# Nanobody substitutions against an ACT domain-containing protein

The target was an ACT domain-containing protein.

Target sequence: MKLKQISVFLENRKGRLKNAIHALSEAGINIRALSIADTSEFGILRMIVSDPELARRALEERNFVVRVNDVIAVEVPDEPGGLDGILGVLTDHDINVEYIYAFVEKKGEKAVVVIRTEDVDEGIRALEDAGIPVLSSDDILIL

Starting nanobody, numbered sequentially along its chain: QVQLVESGGGLVQPGRSLRLSCAASGYLFDDDIIAWYRQAPGKQRELVASIFGVDGITYADSVKGRFTISRDNGKNTVYLQMNSLKPEDTAVYYCNVEIRGYWGQGTQVTVSS

Computed backbone of the complex, before any changes:
């Protein structure tokens, strides 16, 4: 099953990031991974959270504009070249990687990264064909 | 690997309307921020309007109430409806995918008597 990412539109206003994080805290939602991408005008807060639907509702109640997107979570060997190997599989299948970010906690001794691709289903198929485990939403809950 | 092509510019009289289109080839995400910018001669490029997905919309104060940004259901074309055009709206208009950094080549809008 594809992993769900929450994308939150951040206006160029003081305190908007803190307000979004606070809303999740009040709803009892754990943030497993996050990344912020911004320009001088805008920001996008991307997150993997314990309860995506509750997170979406909590944020929308605070007038945030929110999207829920499909992304890939993979274990990365904690050794030189681990991530390079994973990206190599995607590149060999002509699958473009748009962005990557990491989970706060490891799964055992392995890092976990989030990968956004244009075609998530093809990305998952390529990784699985190469013997690379793709984490489900249930796998993320027990981290 | 997104290519953006703007169209719909032209020469119009003050008070008239134009509709700009930004057609994307390649993949646009449903959480991309698509923006229209404009640049007049001798001025810095400025934000005109933006849309996050289909509804997270912002406008520059100078165009509020006159300009409308929208994105079609196919999600690969973004529009800028420009009503009540003023000479001050004269510029090259560019569309852009924020963060990912793709820009079109621009379309000229000239508002003159």
């Amino acid at each position: 099953m594809k992993l769900k990412q929450i994308s939150v539109f951040l206006e160029n206003r003081k305190g908007r990031l803190k307000n979004a994080i606070h809303a999740l805290s009040e709803a009892g939602i754990n943030i497993r991974a996050l990344s912020i991408a911004d320009t001088s005008e805008f920001g996008i807060l991307r997150m993997i959270v314990s309860d995506p639907e509750l997170a979406r509702r909590a944020l929308e109640e605070r007038n945030f504009v929110v999207r829920v997107n499909d992304v890939i979570a993979v274990e990365v060997p904690d050794e030189p070249g681990g991530l390079d190997g994973i990206l190599g599989v995607l590149t060999d299948h002509d699958i473009n990687v748009e962005y990557i970010y990491a989970f706060v906690e490891k799964k055992g001794e392995k890092a976990v990264v989030v990968i956004r691709t244009e075609d998530v289903d093809e990305g998952i198929r390529a990784l699985e064909d190469a013997g690379i485990p793709v984490l489900s939403s249930d796998d993320i809950l027990i981290l | 690997q997104v290519q953006l092509v703007e169209s719909g510019g032209g020469l119009v009289q003050p008070g008239r309307s134009l509709r700009l289109s930004c057609a994307a080839s390649g993949y646009l995400f449903d959480d991309d921020i698509i923006a229209w910018y404009r640049q007049a001669p001798g001025k810095q490029r400025e934000l005109v309007a933006s849309i996050f997905g289909v509804d997270g919309i912002t406008y520059a104060d100078s165009v509020k109430g006159r300009f409308t940004i929208s994105r079609d259901n196919g999600k690969n074309t973004v529009y800028l409806q420009m009503n009540s055009l003023k000479p001050e709206d004269t510029a090259v208009y560019y569309c852009n995918v924020e963060i990912r950094g793709y820009w079109g080549q621009g379309t000229q809008v000239t508002v003159s008597s």

All structures and binding effects here are model predictions, and experiments might show otherwise.

## 1. Ser50Pro

Ser50Pro, in CDR2, was predicted to improve binding and became the running best. Like serine, proline lay against target Phe42, but its nonpolar ring probably suited that aromatic neighbour better. Nearby, binder Phe52 gained contact with target Val8, and binder Ile57 with target Phe9.

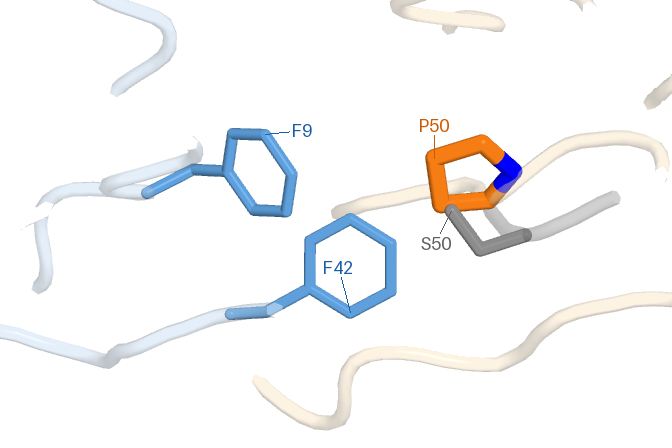
Ser50Pro with target Phe42 and Phe9, showing the old side chain in gray, the new in orange and target residues in blue. The close-ups each come from a single predicted structure, whose polar contacts are dashed; the text goes by what most predictions agree on, which may be fewer bonds.

## 2. Tyr27His/Phe29Arg/Pro50Asp

Tyr27His/Phe29Arg/Pro50Asp was inferior to the running best by the score. In CDR1, His27 hydrogen-bonded to target Glu98 and Arg29 formed a salt bridge with it, but the arginine also approached the target's positive Arg46. Asp50 only grazed target Phe42. Charge repulsion or looser packing could have been responsible.

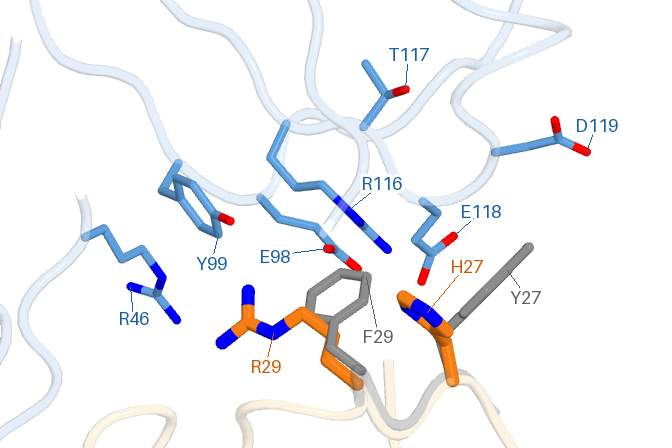
Phe29Arg and Tyr27His near target Arg46, Glu98 and Glu118.

## 3. Tyr27Phe/Asp30Tyr/Gly53Pro

With Tyr27Phe/Asp30Tyr/Gly53Pro, predicted binding was far weaker. Previously, binder Tyr27 had hydrogen-bonded to the backbone of target Glu118, and Asp30 had paired with target Arg67 and Arg116. The mutant lacked that hydroxyl and that charge, but it could not be placed reliably on the target, so the cause remained uncertain.

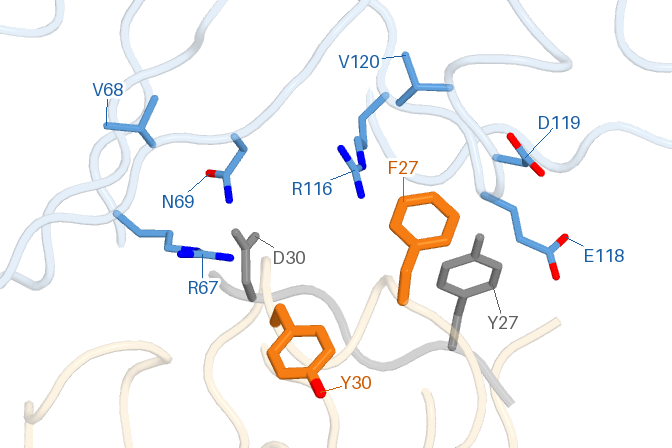
Asp30Tyr and Tyr27Phe with target Arg67, Asn69, Arg116 and Glu118.

## 4. Ile57Trp

Ile57Trp left predicted binding essentially unchanged and was not kept. The larger CDR2 side chain retained contact with target Phe9 and reached Val65, apparently to little benefit.

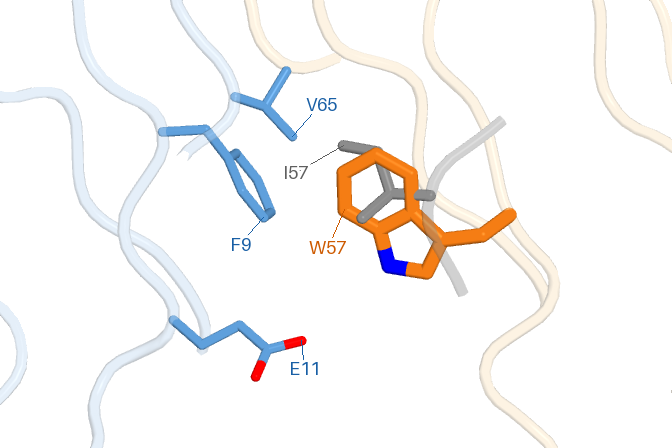
Ile57Trp near target Phe9 and Val65, with the old binder laid onto the new pose.

## 5. Asp31Glu/Phe52Tyr/Glu98Ile

The modelled interface deteriorated with Asp31Glu/Phe52Tyr/Glu98Ile. In CDR1, the longer Glu31 hydrogen-bonded to target Gln5 and Tyr99 instead of Ser7, and lost the salt bridge to Arg116. Tyr52 no longer met target Val8 or Val66, while Ile98 in CDR3 added contact with target Thr39. No single substitution could be blamed.

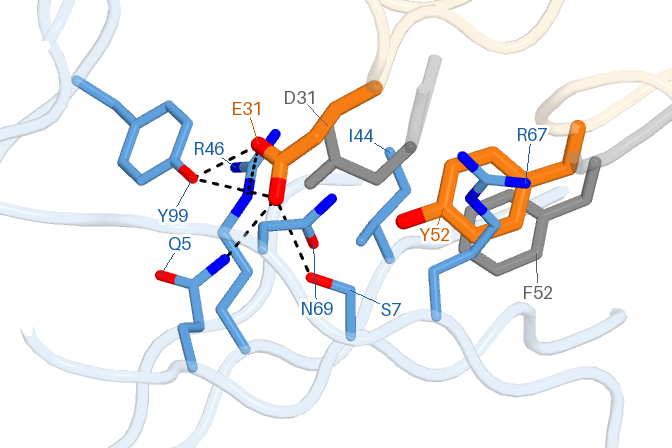
Asp31Glu and Phe52Tyr with target Gln5, Ser7, Ile44 and Tyr99.

## 6. Phe29Tyr

Phe29Tyr was superior by the score and joined Pro50 in the running best. The ring still rested against target Glu98, Arg116, Thr117 and Glu118. A hydroxyl may suit such polar surroundings, but the contacts did not explain the gain: no new bond appeared, and binder Asp31 lost a salt bridge to target Arg46.

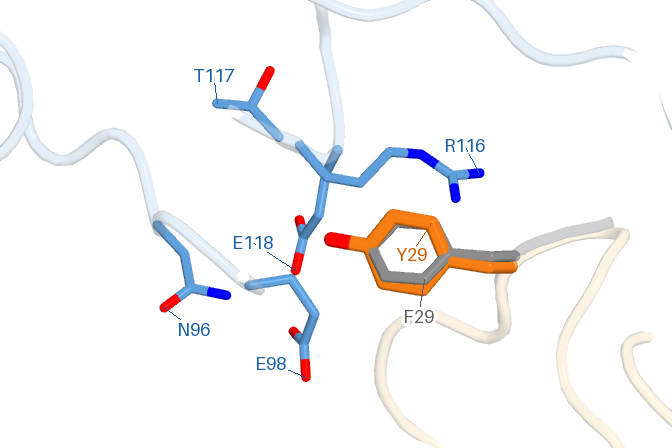
Phe29Tyr among target Glu98, Arg116, Thr117 and Glu118.

## 7. Tyr27Arg/Phe52Leu/Glu98Gln

Tyr27Arg/Phe52Leu/Glu98Gln was predicted to impair binding severely. Binder Arg27 gained a salt bridge to target Glu98 but sat near the like-charged Arg116, and binder Gln98 hydrogen-bonded to target Thr39. Leu52 covered less of the target's strands than phenylalanine had, while Tyr29 lost contact with target Arg116, Thr117 and Glu118. The new polar bonds seemingly could not offset these changes.

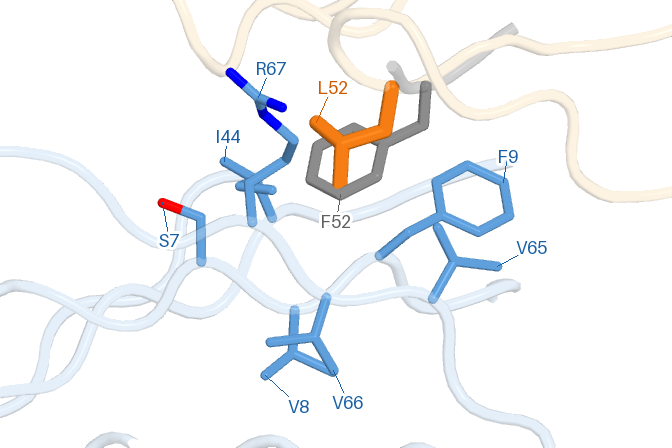
Phe52Leu against target Ser7, Val8, Phe9 and Val66.

## 8. Glu98Gly

Glu98Gly was level with the running best by the score and was set aside. Removing this binder side chain gave up most of its contact with target Phe42, while framework Tyr37 and Leu47 engaged target Glu41, perhaps in compensation.

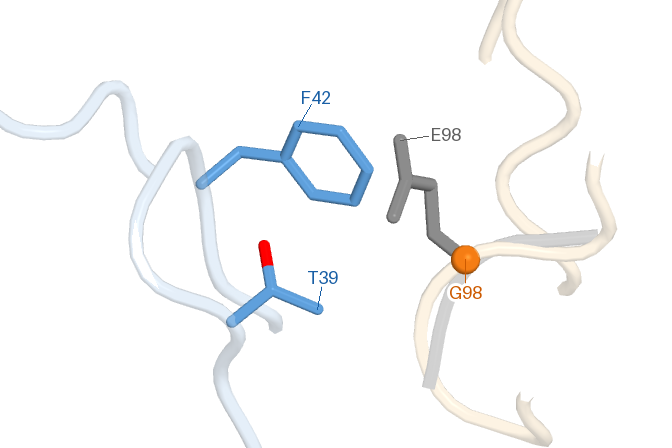
Binder Glu98Gly beside target Thr39 and Phe42.

## 9. Phe52Asn

Predicted binding was much weaker with Phe52Asn. Phenylalanine had spread across target Ser7, Val8, Phe9, Ile44, Val65, Val66 and Arg67, whereas asparagine offered only a backbone hydrogen bond to Arg67. This largely hydrophobic patch appeared to need a broad nonpolar partner, consistent with the mutants carrying the smaller leucine or the more polar tyrosine.

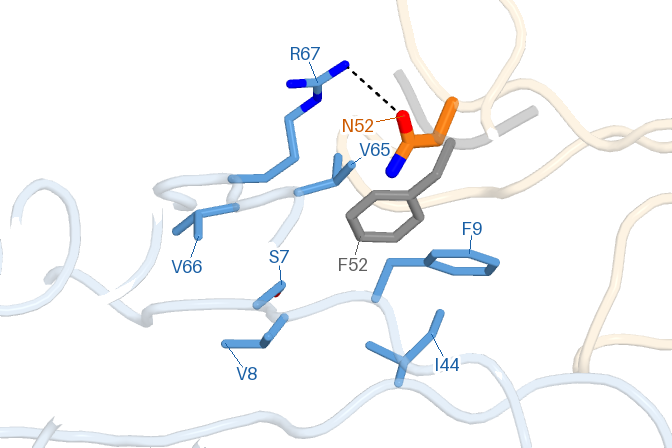
Phe52Asn over target Phe9, Ile44, Val65 and Arg67.

## 10. Asp55Glu

Asp55Glu made no appreciable difference to predicted binding and was not adopted. Neither acid at this CDR2 position held a lasting contact with the target, which probably explains the tolerance.

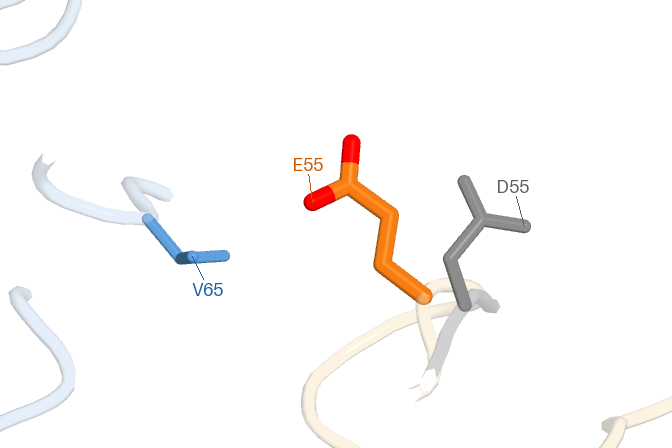
Asp55Glu with target Val65.

## 11. Asp55Glu/Gly56Ala/Glu98Gly

The modelled interface improved with Asp55Glu/Gly56Ala/Glu98Gly, and all three entered the running best. Glu55 now leaned on target Val65, Ala56 made no persistent contact, and Gly98 only brushed target Thr39 and Phe42. Binder Tyr29 and Tyr37 gained hydrogen bonds to target Glu98 and Glu41, respectively. Two of these substitutions had been neutral alone, so either Ala56 or the combination may have mattered.

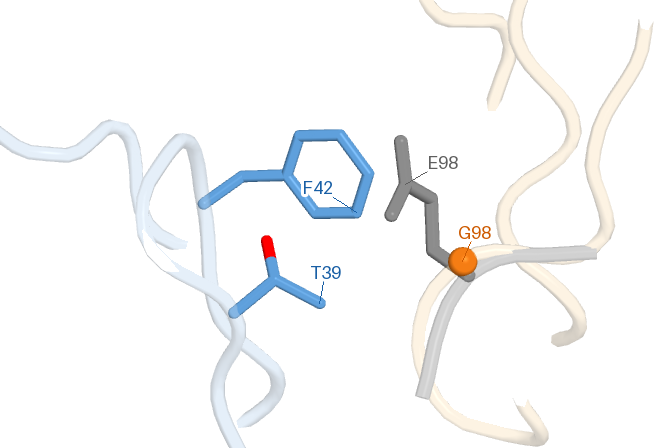
Binder Glu98Gly with target Thr39 and Phe42.

## 12. Tyr29Lys

Tyr29Lys was far inferior by the score. Lysine gave up tyrosine's hydrogen bond to target Glu98 and its contacts with Arg116, Thr117 and Glu118. Binder Asp30 and Asp31 also lost salt bridges to target Arg67 and Arg116, respectively. Like arginine earlier, lysine approached target Arg46, suggesting that positive charge fitted poorly here.

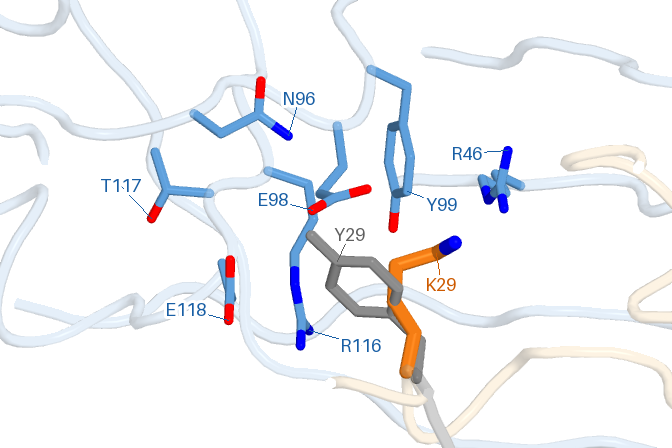
Tyr29Lys near target Arg46, Glu98, Tyr99 and Arg116.

## 13. Pro50Asp

On its own, Pro50Asp was predicted to impair binding. Aspartate kept proline's contact with target Phe9 but lost Phe42, as did binder Leu47. A carboxylate, which prefers water, was probably a poor match for these aromatic rings.

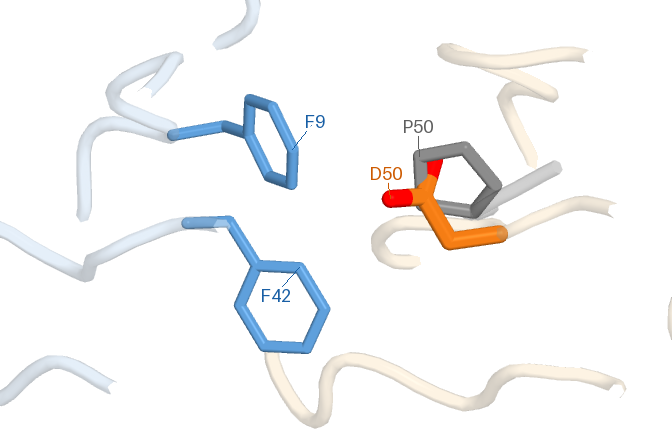
Pro50Asp beside target Phe9 and Phe42.

## 14. Ile99Ala

The modelled interface deteriorated sharply with Ile99Ala. This CDR3 isoleucine had touched target Ala37, Asp38, Phe42 and Ile44, but alanine reached only Ala37. Binder Asp31 and Phe52 also lost contact with target Ile44, so isoleucine's bulk may have supported the surrounding packing.

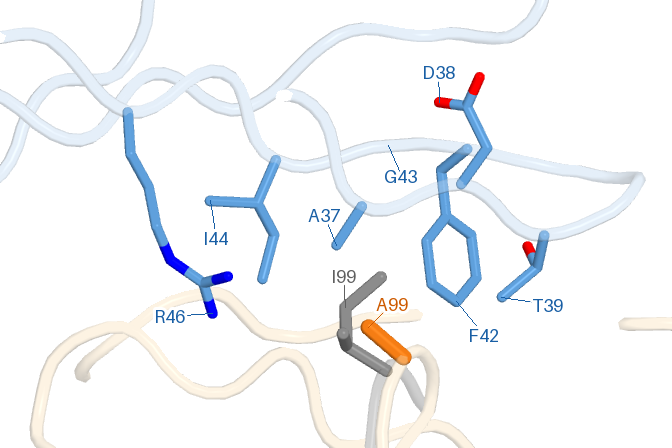
Ile99Ala among target Ala37, Asp38, Phe42 and Ile44.

## 15. Tyr29Leu

Tyr29Leu gave weaker predicted binding than the running best. Leucine lay against target Glu98, Tyr99 and Arg116, but lost Thr117, Glu118 and the hydrogen bond to Glu98. The setback was smaller than with lysine, plausibly because leucine removed the ring without adding a charge.

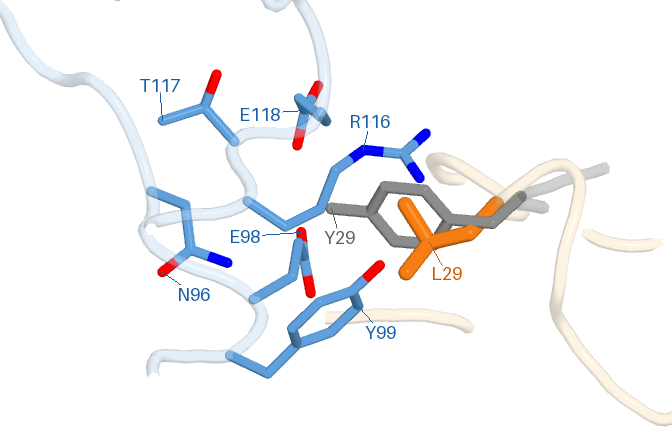
Tyr29Leu near target Glu98, Tyr99, Arg116 and Glu118.

## The resulting design and its lessons

Mutant 11 was the best overall, carrying Phe29Tyr/Ser50Pro/Asp55Glu/Gly56Ala/Glu98Gly. Its interface was modelled with confidence, and its predicted binding was far stronger than that of the starting nanobody.

Final sequence: QVQLVESGGGLVQPGRSLRLSCAASGYLYDDDIIAWYRQAPGKQRELVAPIFGVEAITYADSVKGRFTISRDNGKNTVYLQMNSLKPEDTAVYYCNVGIRGYWGQGTQVTVSS

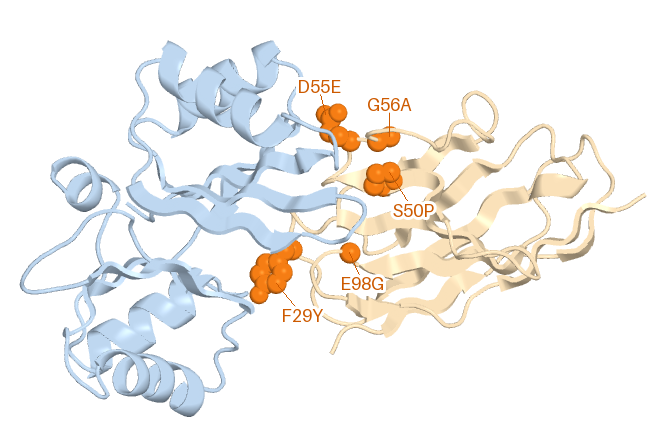
The final complex, with the target pale blue, the binder pale orange and substituted side chains as orange spheres.

The predictions favored nonpolar coverage of the target surface around Phe9, Phe42 and Ile44, supplied by phenylalanine at binder position 52, a bulky isoleucine at 99 and proline at 50. On the polar side, they favored an aromatic residue at binder position 29, preferably tyrosine, against target Glu98 and Arg116 through Glu118. Binder Asp30 and Asp31 complemented the target's arginines and Tyr27 bonded to its backbone, although none of these was varied alone.

Binder positions 55, 57 and 98 tolerated the single substitutions tried. The predictions argued against positive charge at binder position 29, an acid at 50, and smaller side chains at 52 or 99.